# Substitutions in an antibody Fv against a phosphotransferase EIIB protein

A histidine in a surface loop, a few residues beyond a proline, a serine and a valine, marks the site studied here. It belongs to a phosphotransferase system EIIB component type 2/3 domain-containing protein from Alteribacter, and the binder is an antibody Fv. All structures and effects on binding are computational predictions, plausible perhaps, but never measured.

Target sequence: MKQPITIAVVCGQGMGTSLWLKIQTENVLKSIGISAYVQQIDLGTLPSVHPDVAISVSYMKSKVEGHARSTIFIDNLLQEAELKARLLENPFVNEVKG

Starting Fv: VH: DVQLQESGPSLVKPSQTLSLTCSVTGDSVTRDYWSWIRKFPGNRLEYMGYVNPKGDAYYNPSLKSRISITRDTSKNQYYLDLNSVTTEDTATYYCANRNLDYWGQGTLVTVSA VL: DIVLTQSPATLSVTPGNSVSLSCRASQSIQVILHWYQQKSHESPRLLIKFASMRMSGIPSRFSGSGSGTDFTLSINSVETEDFGMYFCQQAYSLPYTFGGGTKLEIK

A model of the two together, with the target as the first chain:
Amino acid sequence: MKQPITIAVVCGQGMGTSLWLKIQTENVLKSIGISAYVQQIDLGTLPSVHPDVAISVSYMKSKVEGHARSTIFIDNLLQEAELKARLLENPFVNEVKG
Amino acid sequence: DVQLQESGPSLVKPSQTLSLTCSVTGDSVTRDYWSWIRKFPGNRLEYMGYVNPKGDAYYNPSLKSRISITRDTSKNQYYLDLNSVTTEDTATYYCANRNLDYWGQGTLVTVSA
Amino acid sequence: DIVLTQSPATLSVTPGNSVSLSCRASQSIQVILHWYQQKSHESPRLLIKFASMRMSGIPSRFSGSGSGTDFTLSINSVETEDFGMYFCQQAYSLPYTFGGGTKLEIK
Repeated sequence: MKQPITIAVVCGQGMGTSLWLKIQTENVLKSIGISAYVQQIDLGTLPSVHPDVAISVSYMKSKVEGHARSTIFIDNLLQEAELKARLLENPFVNEVKG
Repeated sequence: DVQLQESGPSLVKPSQTLSLTCSVTGDSVTRDYWSWIRKFPGNRLEYMGYVNPKGDAYYNPSLKSRISITRDTSKNQYYLDLNSVTTEDTATYYCANRNLDYWGQGTLVTVSA
Repeated sequence: DIVLTQSPATLSVTPGNSVSLSCRASQSIQVILHWYQQKSHESPRLLIKFASMRMSGIPSRFSGSGSGTDFTLSINSVETEDFGMYFCQQAYSLPYTFGGGTKLEIK
């Protein structure tokens, strides 16, 4: 049975931004029919969780890379289209669709 | 789909090295982190460690001086070597991906003189 | 290491009744706790991730709750196929650790 992927959303700043990113990621995944578990994860806990996908903002790249199977970095948090495009090109997201 | 299969000896003598192989199908061994877990008699589970896509490993500190986890990308396999075993290492050994979504069937290894 | 304490060790239930299994962590692990089922002679089967996120293919009678140190797996209207061992596992810090398990058995 194909298992849903685990997606962590990670922000270095306030809880509101991380929650917003989580909600947007969930909405985009639902709109493209992908089953995934999205969870807010602190930067310090991310290496242990080691999700299939870590989503963060571009300026966090050096702190997030290496702590997930794949990473997505967003330049503009207000642009759902950017997030959707990055999710659709992600190899683990593509392998789970269907 | 990803499938994992453990193989190796079912009986190992004390002080020897326990060596197991995990064969991975349905994914490349280089595309995930790959783990070993063991279950002792009495149902206690212990996470032993993993090997990452670059071939680097993490080991549970409780096993650090005795454990080695390696991979062979050409065979799509990864391995457990546990040195200097005692009867306390008798357990069912499982391979799994790092996040424990996929498990092998497990193989019982008995350490006995 | 983070210690996970499961209770009770054994839970006897008549099919059709509901049960709750407890897992307590020695420190806060937020919601980073997973639940597994293991039947005799089988490998563990992941039921729930992150305390409450049920995996695909897991019956809706399984649900999880909790955060911090206290976590519960609930099985509503237990079926005969549900008997076996249940383990909690934390991924908050390495090494990952497991609870001692709860055996669910027929009353």

Heavy- and light-chain residues carry the prefixes H: and L:, and target residues carry none, so H50 is the target's histidine. Numbering runs sequentially along each chain and follows no antibody scheme.

In the starting model, the heavy chain meets H50, R69 and E95. The light chain covers the helical residues T45, S48 and V49 and the strand residues T6, Y37 and Q39. Each mutant is built from, and compared with, the best design so far.

## L:S93K

Replacing serine with lysine at this CDR-L3 position is predicted to leave binding about the same. Both residues make a backbone hydrogen bond to S48, which may be why the side chain matters little. L:S56 also gains a backbone hydrogen bond to Q3, without evident benefit. The substitution is not kept.

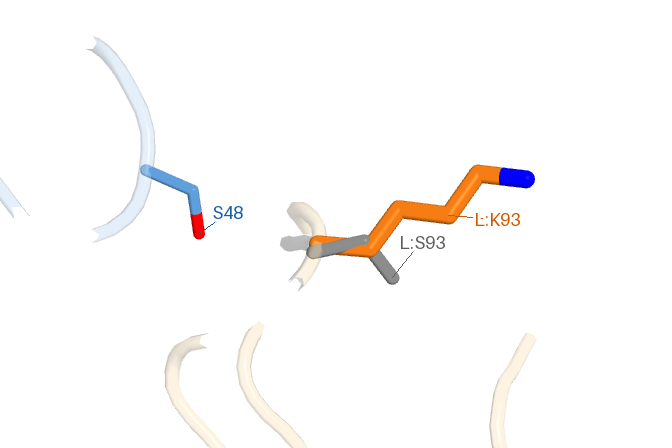
L:S93K beside S48, with the old side chain in gray, the new one in orange and target residues in blue. In every panel, a dashed line is a polar contact in that particular model; only those that persist from model to model count as bonds in the text.

## L:F50H

Histidine at this CDR-L2 position is predicted to diminish binding sharply. The phenylalanine packs against T6, Q39 and V49, whereas the mutant cannot be placed on the target with confidence. A smaller, more polar ring plausibly suits this surface less well, although no reliable contacts are available to confirm it. L:F50 stays.

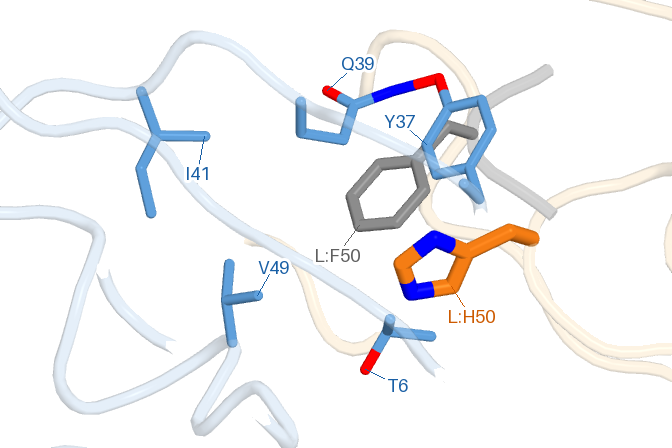
L:F50H with target residues T6, Y37, Q39, I41 and V49.

## L:Y92F

Predicted binding is essentially unchanged when this CDR-L3 tyrosine loses its hydroxyl. Phenylalanine rests against T45 just as tyrosine does, suggesting that the hydroxyl adds little. The starting Fv remains the best design so far.

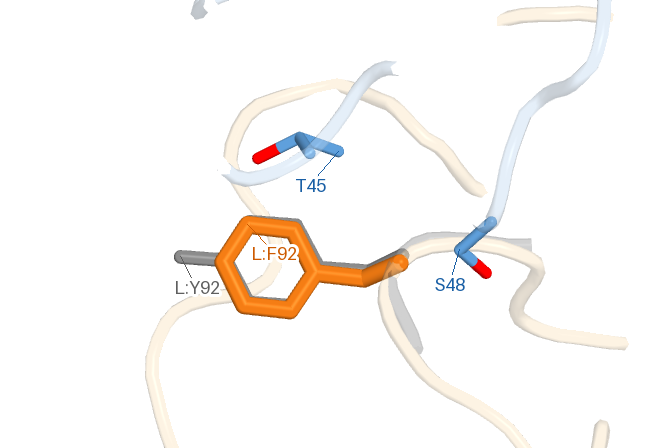
L:Y92F near target residues T45 and S48.

## L:Y96K

Exchanging this CDR-L3 tyrosine for lysine is predicted to boost binding greatly. The tyrosine packs against S48 and hydrogen-bonds to its backbone, while the lysine only grazes S48 and H50, so the local contacts do not account for the gain.

The wider interface shifts as well. H:R31 now packs against F92, and H:Y33 lies against H67 and bonds to its backbone. Meanwhile, H:R98 and H:N99 lose their hydrogen bonds to the backbones of P47 and H50, respectively, and L:Y92 stops packing on T45. Replacing a rigid ring with a flexible chain may let the Fv settle more favorably. L:Y96K is carried forward.

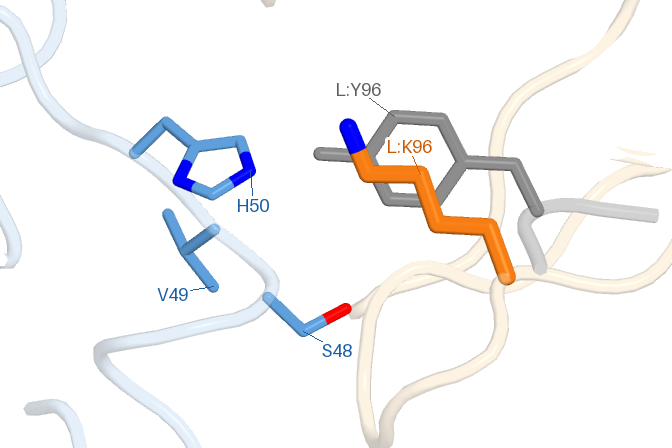
L:Y96K with target residues S48, V49 and H50.

## L:F50V

A large drop in predicted binding follows the substitution of valine for L:F50. In the best design so far, the phenylalanine touches T6 and Y37. Valine retains only Y37, and the neighboring framework residue L:K49 loses its hydrogen bond to T6. Since valine is also nonpolar, hydrophobicity alone seems insufficient without the ring's reach and shape. The mutant is set aside.

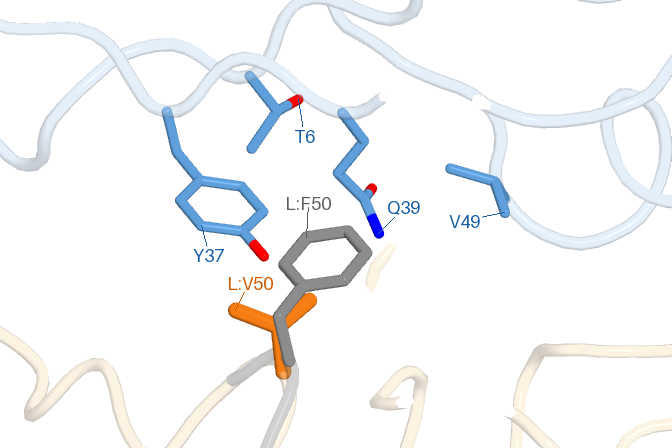
L:F50V with target residues T6, Y37, Q39 and V49.

## L:L94V

Shortening this CDR-L3 leucine to valine is predicted to diminish binding strongly. Leucine lies against both P47 and S48, but valine reaches only S48. Farther away, H:R31 leaves F92, and both L:K49 and L:F50 lose contact with T6. The proline ring is a natural partner for an aliphatic side chain, and this pairing may help hold the whole Fv in position. Leucine is retained.

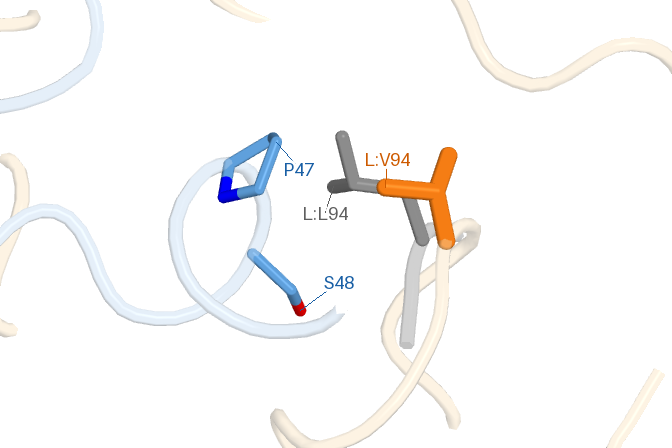
L:L94V beside target residues P47 and S48.

## L:L94A

Alanine at the same position is also predicted to diminish binding by a wide margin. Its methyl group misses P47 and only brushes S48. No contacts are lost elsewhere, which suggests that giving up leucine's local packing is costly in itself. The best design so far is unchanged.

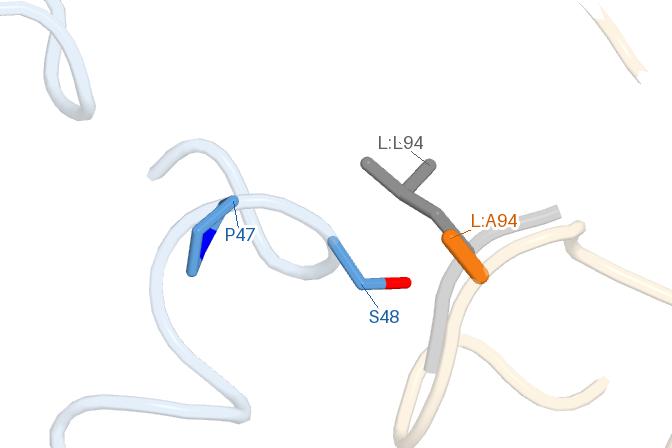
L:L94A beside target residues P47 and S48.

## H:R98I

Isoleucine in place of this CDR-H3 arginine is predicted to boost binding. The arginine packs against H50, bonds to its backbone and forms a salt bridge with D52, but it also presses against the similarly charged R69. Isoleucine keeps just the packing on H50. Next door, H:N99 recovers its hydrogen bond to the H50 backbone, while H:R31 leaves F92 and H:Y33 leaves H67.

Relief of charge repulsion, together with the restored asparagine bond, may outweigh the lost salt bridge. H:R98I joins L:Y96K in the best design so far.

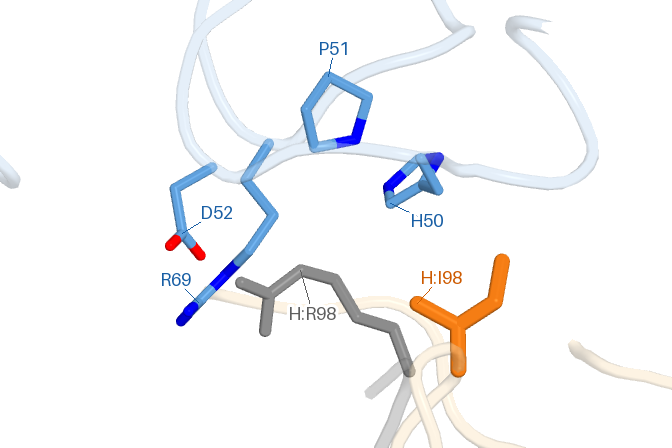
H:R98I with target residues H50, P51, D52 and R69.

## L:L94S

With serine replacing L:L94, predicted binding falls steeply. The packing against P47 and S48 dwindles to a slight touch on S48. In the heavy chain, H:R31 loses its backbone hydrogen bond to R69, and H:D32 no longer packs against that residue. Serine, like valine and alanine, appears too short to reach the proline, and its hydroxyl offers no apparent compensation. The substitution is dropped.

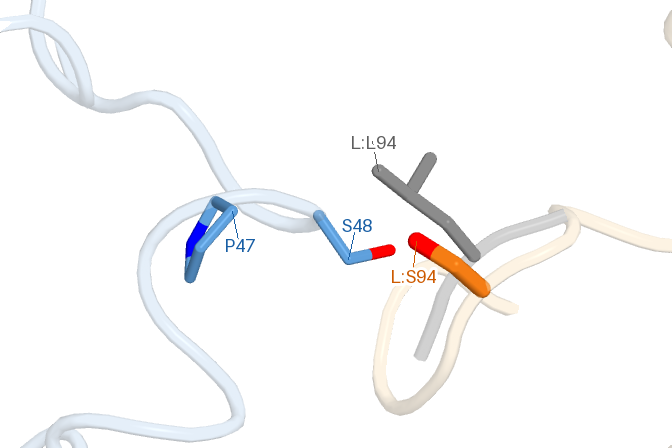
L:L94S beside target residues P47 and S48.

## L:S93K with L:Y96K and H:R98I

In this background, lysine at L:93 again has no appreciable effect on predicted binding. Serine and lysine now both make only marginal contact with S48, consistent with a side chain that contributes little to the interface. Serine remains.

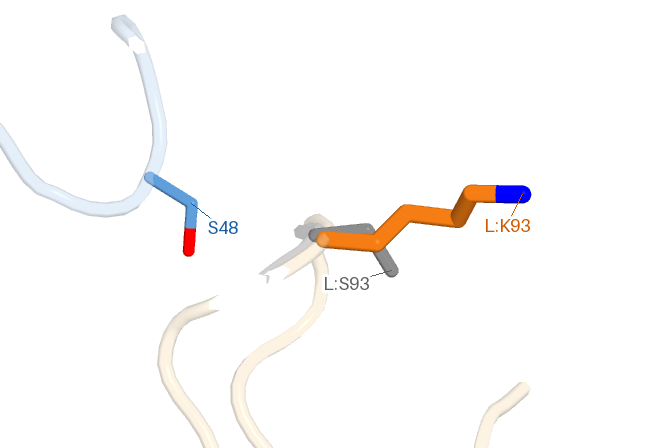
L:S93K next to target residue S48.

## L:Q30N

Trimming this CDR-L1 glutamine to asparagine is predicted to be roughly neutral. The glutamine, which hydrogen-bonds to D42 in the starting model, only skims it in the best design so far. Asparagine has a similarly faint contact with Q39. Neither amide seems to bear much load, and the substitution is not adopted.

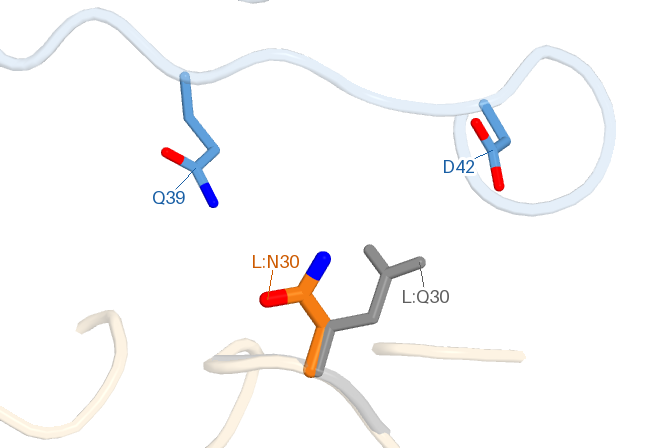
L:Q30N with target residues Q39 and D42.

## L:Y92L

Leucine in place of L:Y92 is predicted to diminish binding. Both residues make a backbone hydrogen bond to T45, so the contacts leave the decline unexplained. Because phenylalanine is tolerated in the starting Fv, an aromatic ring may be useful here, perhaps in supporting the shape of the loop. Tyrosine is kept.

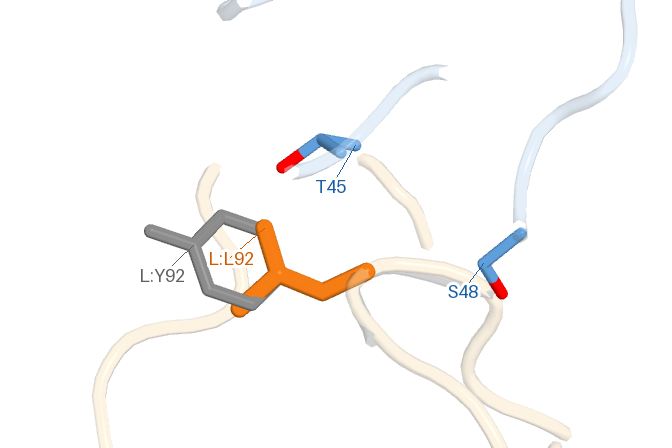
L:Y92L near target residues T45 and S48.

## H:N99L

Changing this CDR-H3 asparagine to leucine is predicted to diminish binding severely. Asparagine both packs against H50 and hydrogen-bonds to its backbone, whereas the mutant yields no trustworthy binding arrangement. Leucine is similar in size but lacks the amide, so the likely cost is a target backbone group left without its polar partner. H:N99 is preserved.

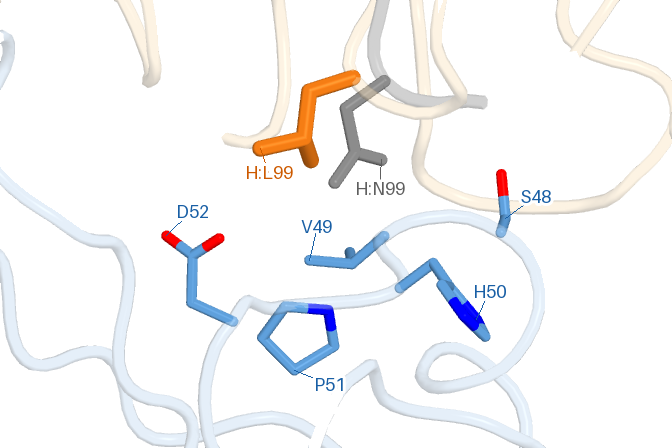
H:N99L with target residues S48, V49, H50, P51 and D52.

## H:R31Y

Tyrosine at this CDR-H1 position is predicted to diminish binding. The arginine forms a salt bridge with E95 and a backbone hydrogen bond to R69, despite lying near that residue's positive charge. Tyrosine holds no consistent contact with the target, and H:D32 also stops packing against R69. Here, the arginine's favorable interactions appear to be worth the nearby repulsion, and it stays.

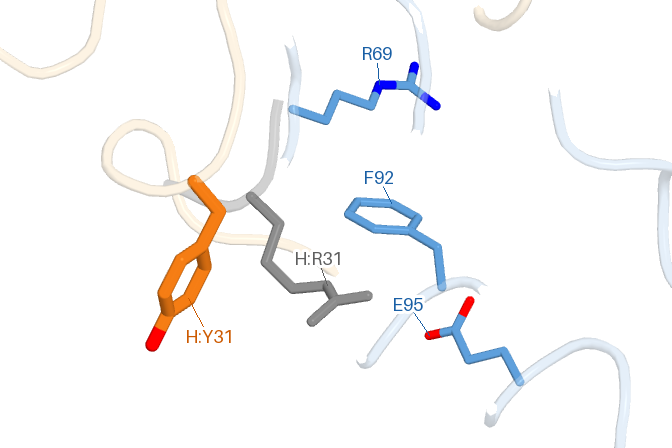
H:R31Y with target residues R69, F92 and E95.

## L:F50N

Predicted binding is diminished when asparagine replaces L:F50. In this background, phenylalanine spans T6, Y37 and V49, while asparagine touches only Y37. H:R31 also loses its backbone hydrogen bond to R69. The decline is less severe than with histidine or valine, though the differing backgrounds prevent a direct ranking. All are consistent with a preference for a broad, nonpolar ring, and phenylalanine is retained.

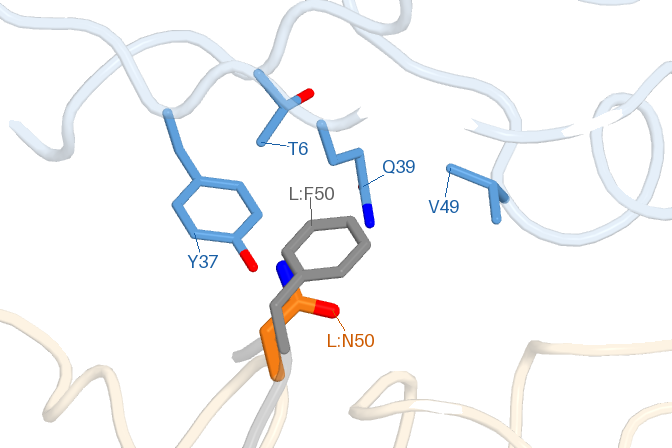
L:F50N with target residues T6, Y37, Q39 and V49.

## The resulting design

The best design overall carries L:Y96K and H:R98I and is predicted to bind far better than the starting Fv. Its interface is modelled with confidence, and in this model L:K96 hydrogen-bonds to the backbone of S48.

Final Fv: VH: DVQLQESGPSLVKPSQTLSLTCSVTGDSVTRDYWSWIRKFPGNRLEYMGYVNPKGDAYYNPSLKSRISITRDTSKNQYYLDLNSVTTEDTATYYCANINLDYWGQGTLVTVSA VL: DIVLTQSPATLSVTPGNSVSLSCRASQSIQVILHWYQQKSHESPRLLIKFASMRMSGIPSRFSGSGSGTDFTLSINSVETEDFGMYFCQQAYSLPKTFGGGTKLEIK

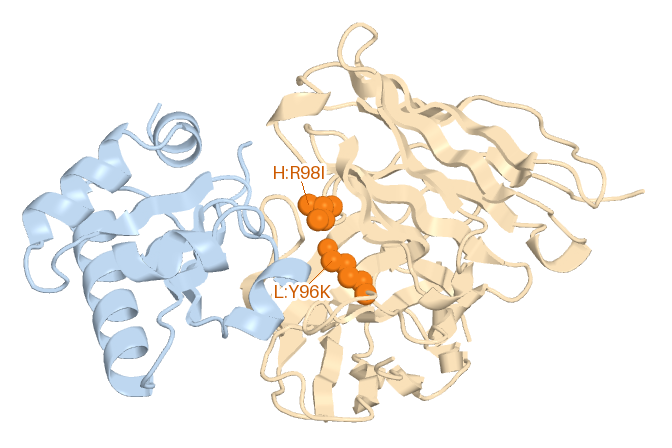
The whole final complex, with the target in pale blue, the binder in pale orange and the side chains that differ from the start as orange spheres.

## What this target wants from a binder

The predictions favor close coverage of the stretch from P47 to H50, supported on either side. L:94 prefers leucine, long enough to pack against P47 and S48, and L:50 prefers phenylalanine, broad enough to span T6, Y37 and V49. At H50, the favored pairing is a polar asparagine at H:99 for the backbone and a nonpolar isoleucine at H:98 for packing. Flexible lysine is preferred to tyrosine at L:96, beside S48. Arginine at H:31 complements E95, while the neighboring H:D32 pairs with R69.

The changes to avoid, on these predictions, are shorter side chains at L:94, smaller or more polar ones at L:50, leucine at H:99 or L:92, and tyrosine at H:31. A positive charge at H:98 also appears unfavorable so close to R69. There is more latitude at L:93 and L:30, which tolerate lysine and asparagine respectively, and at L:92, where either aromatic ring tested appears to serve.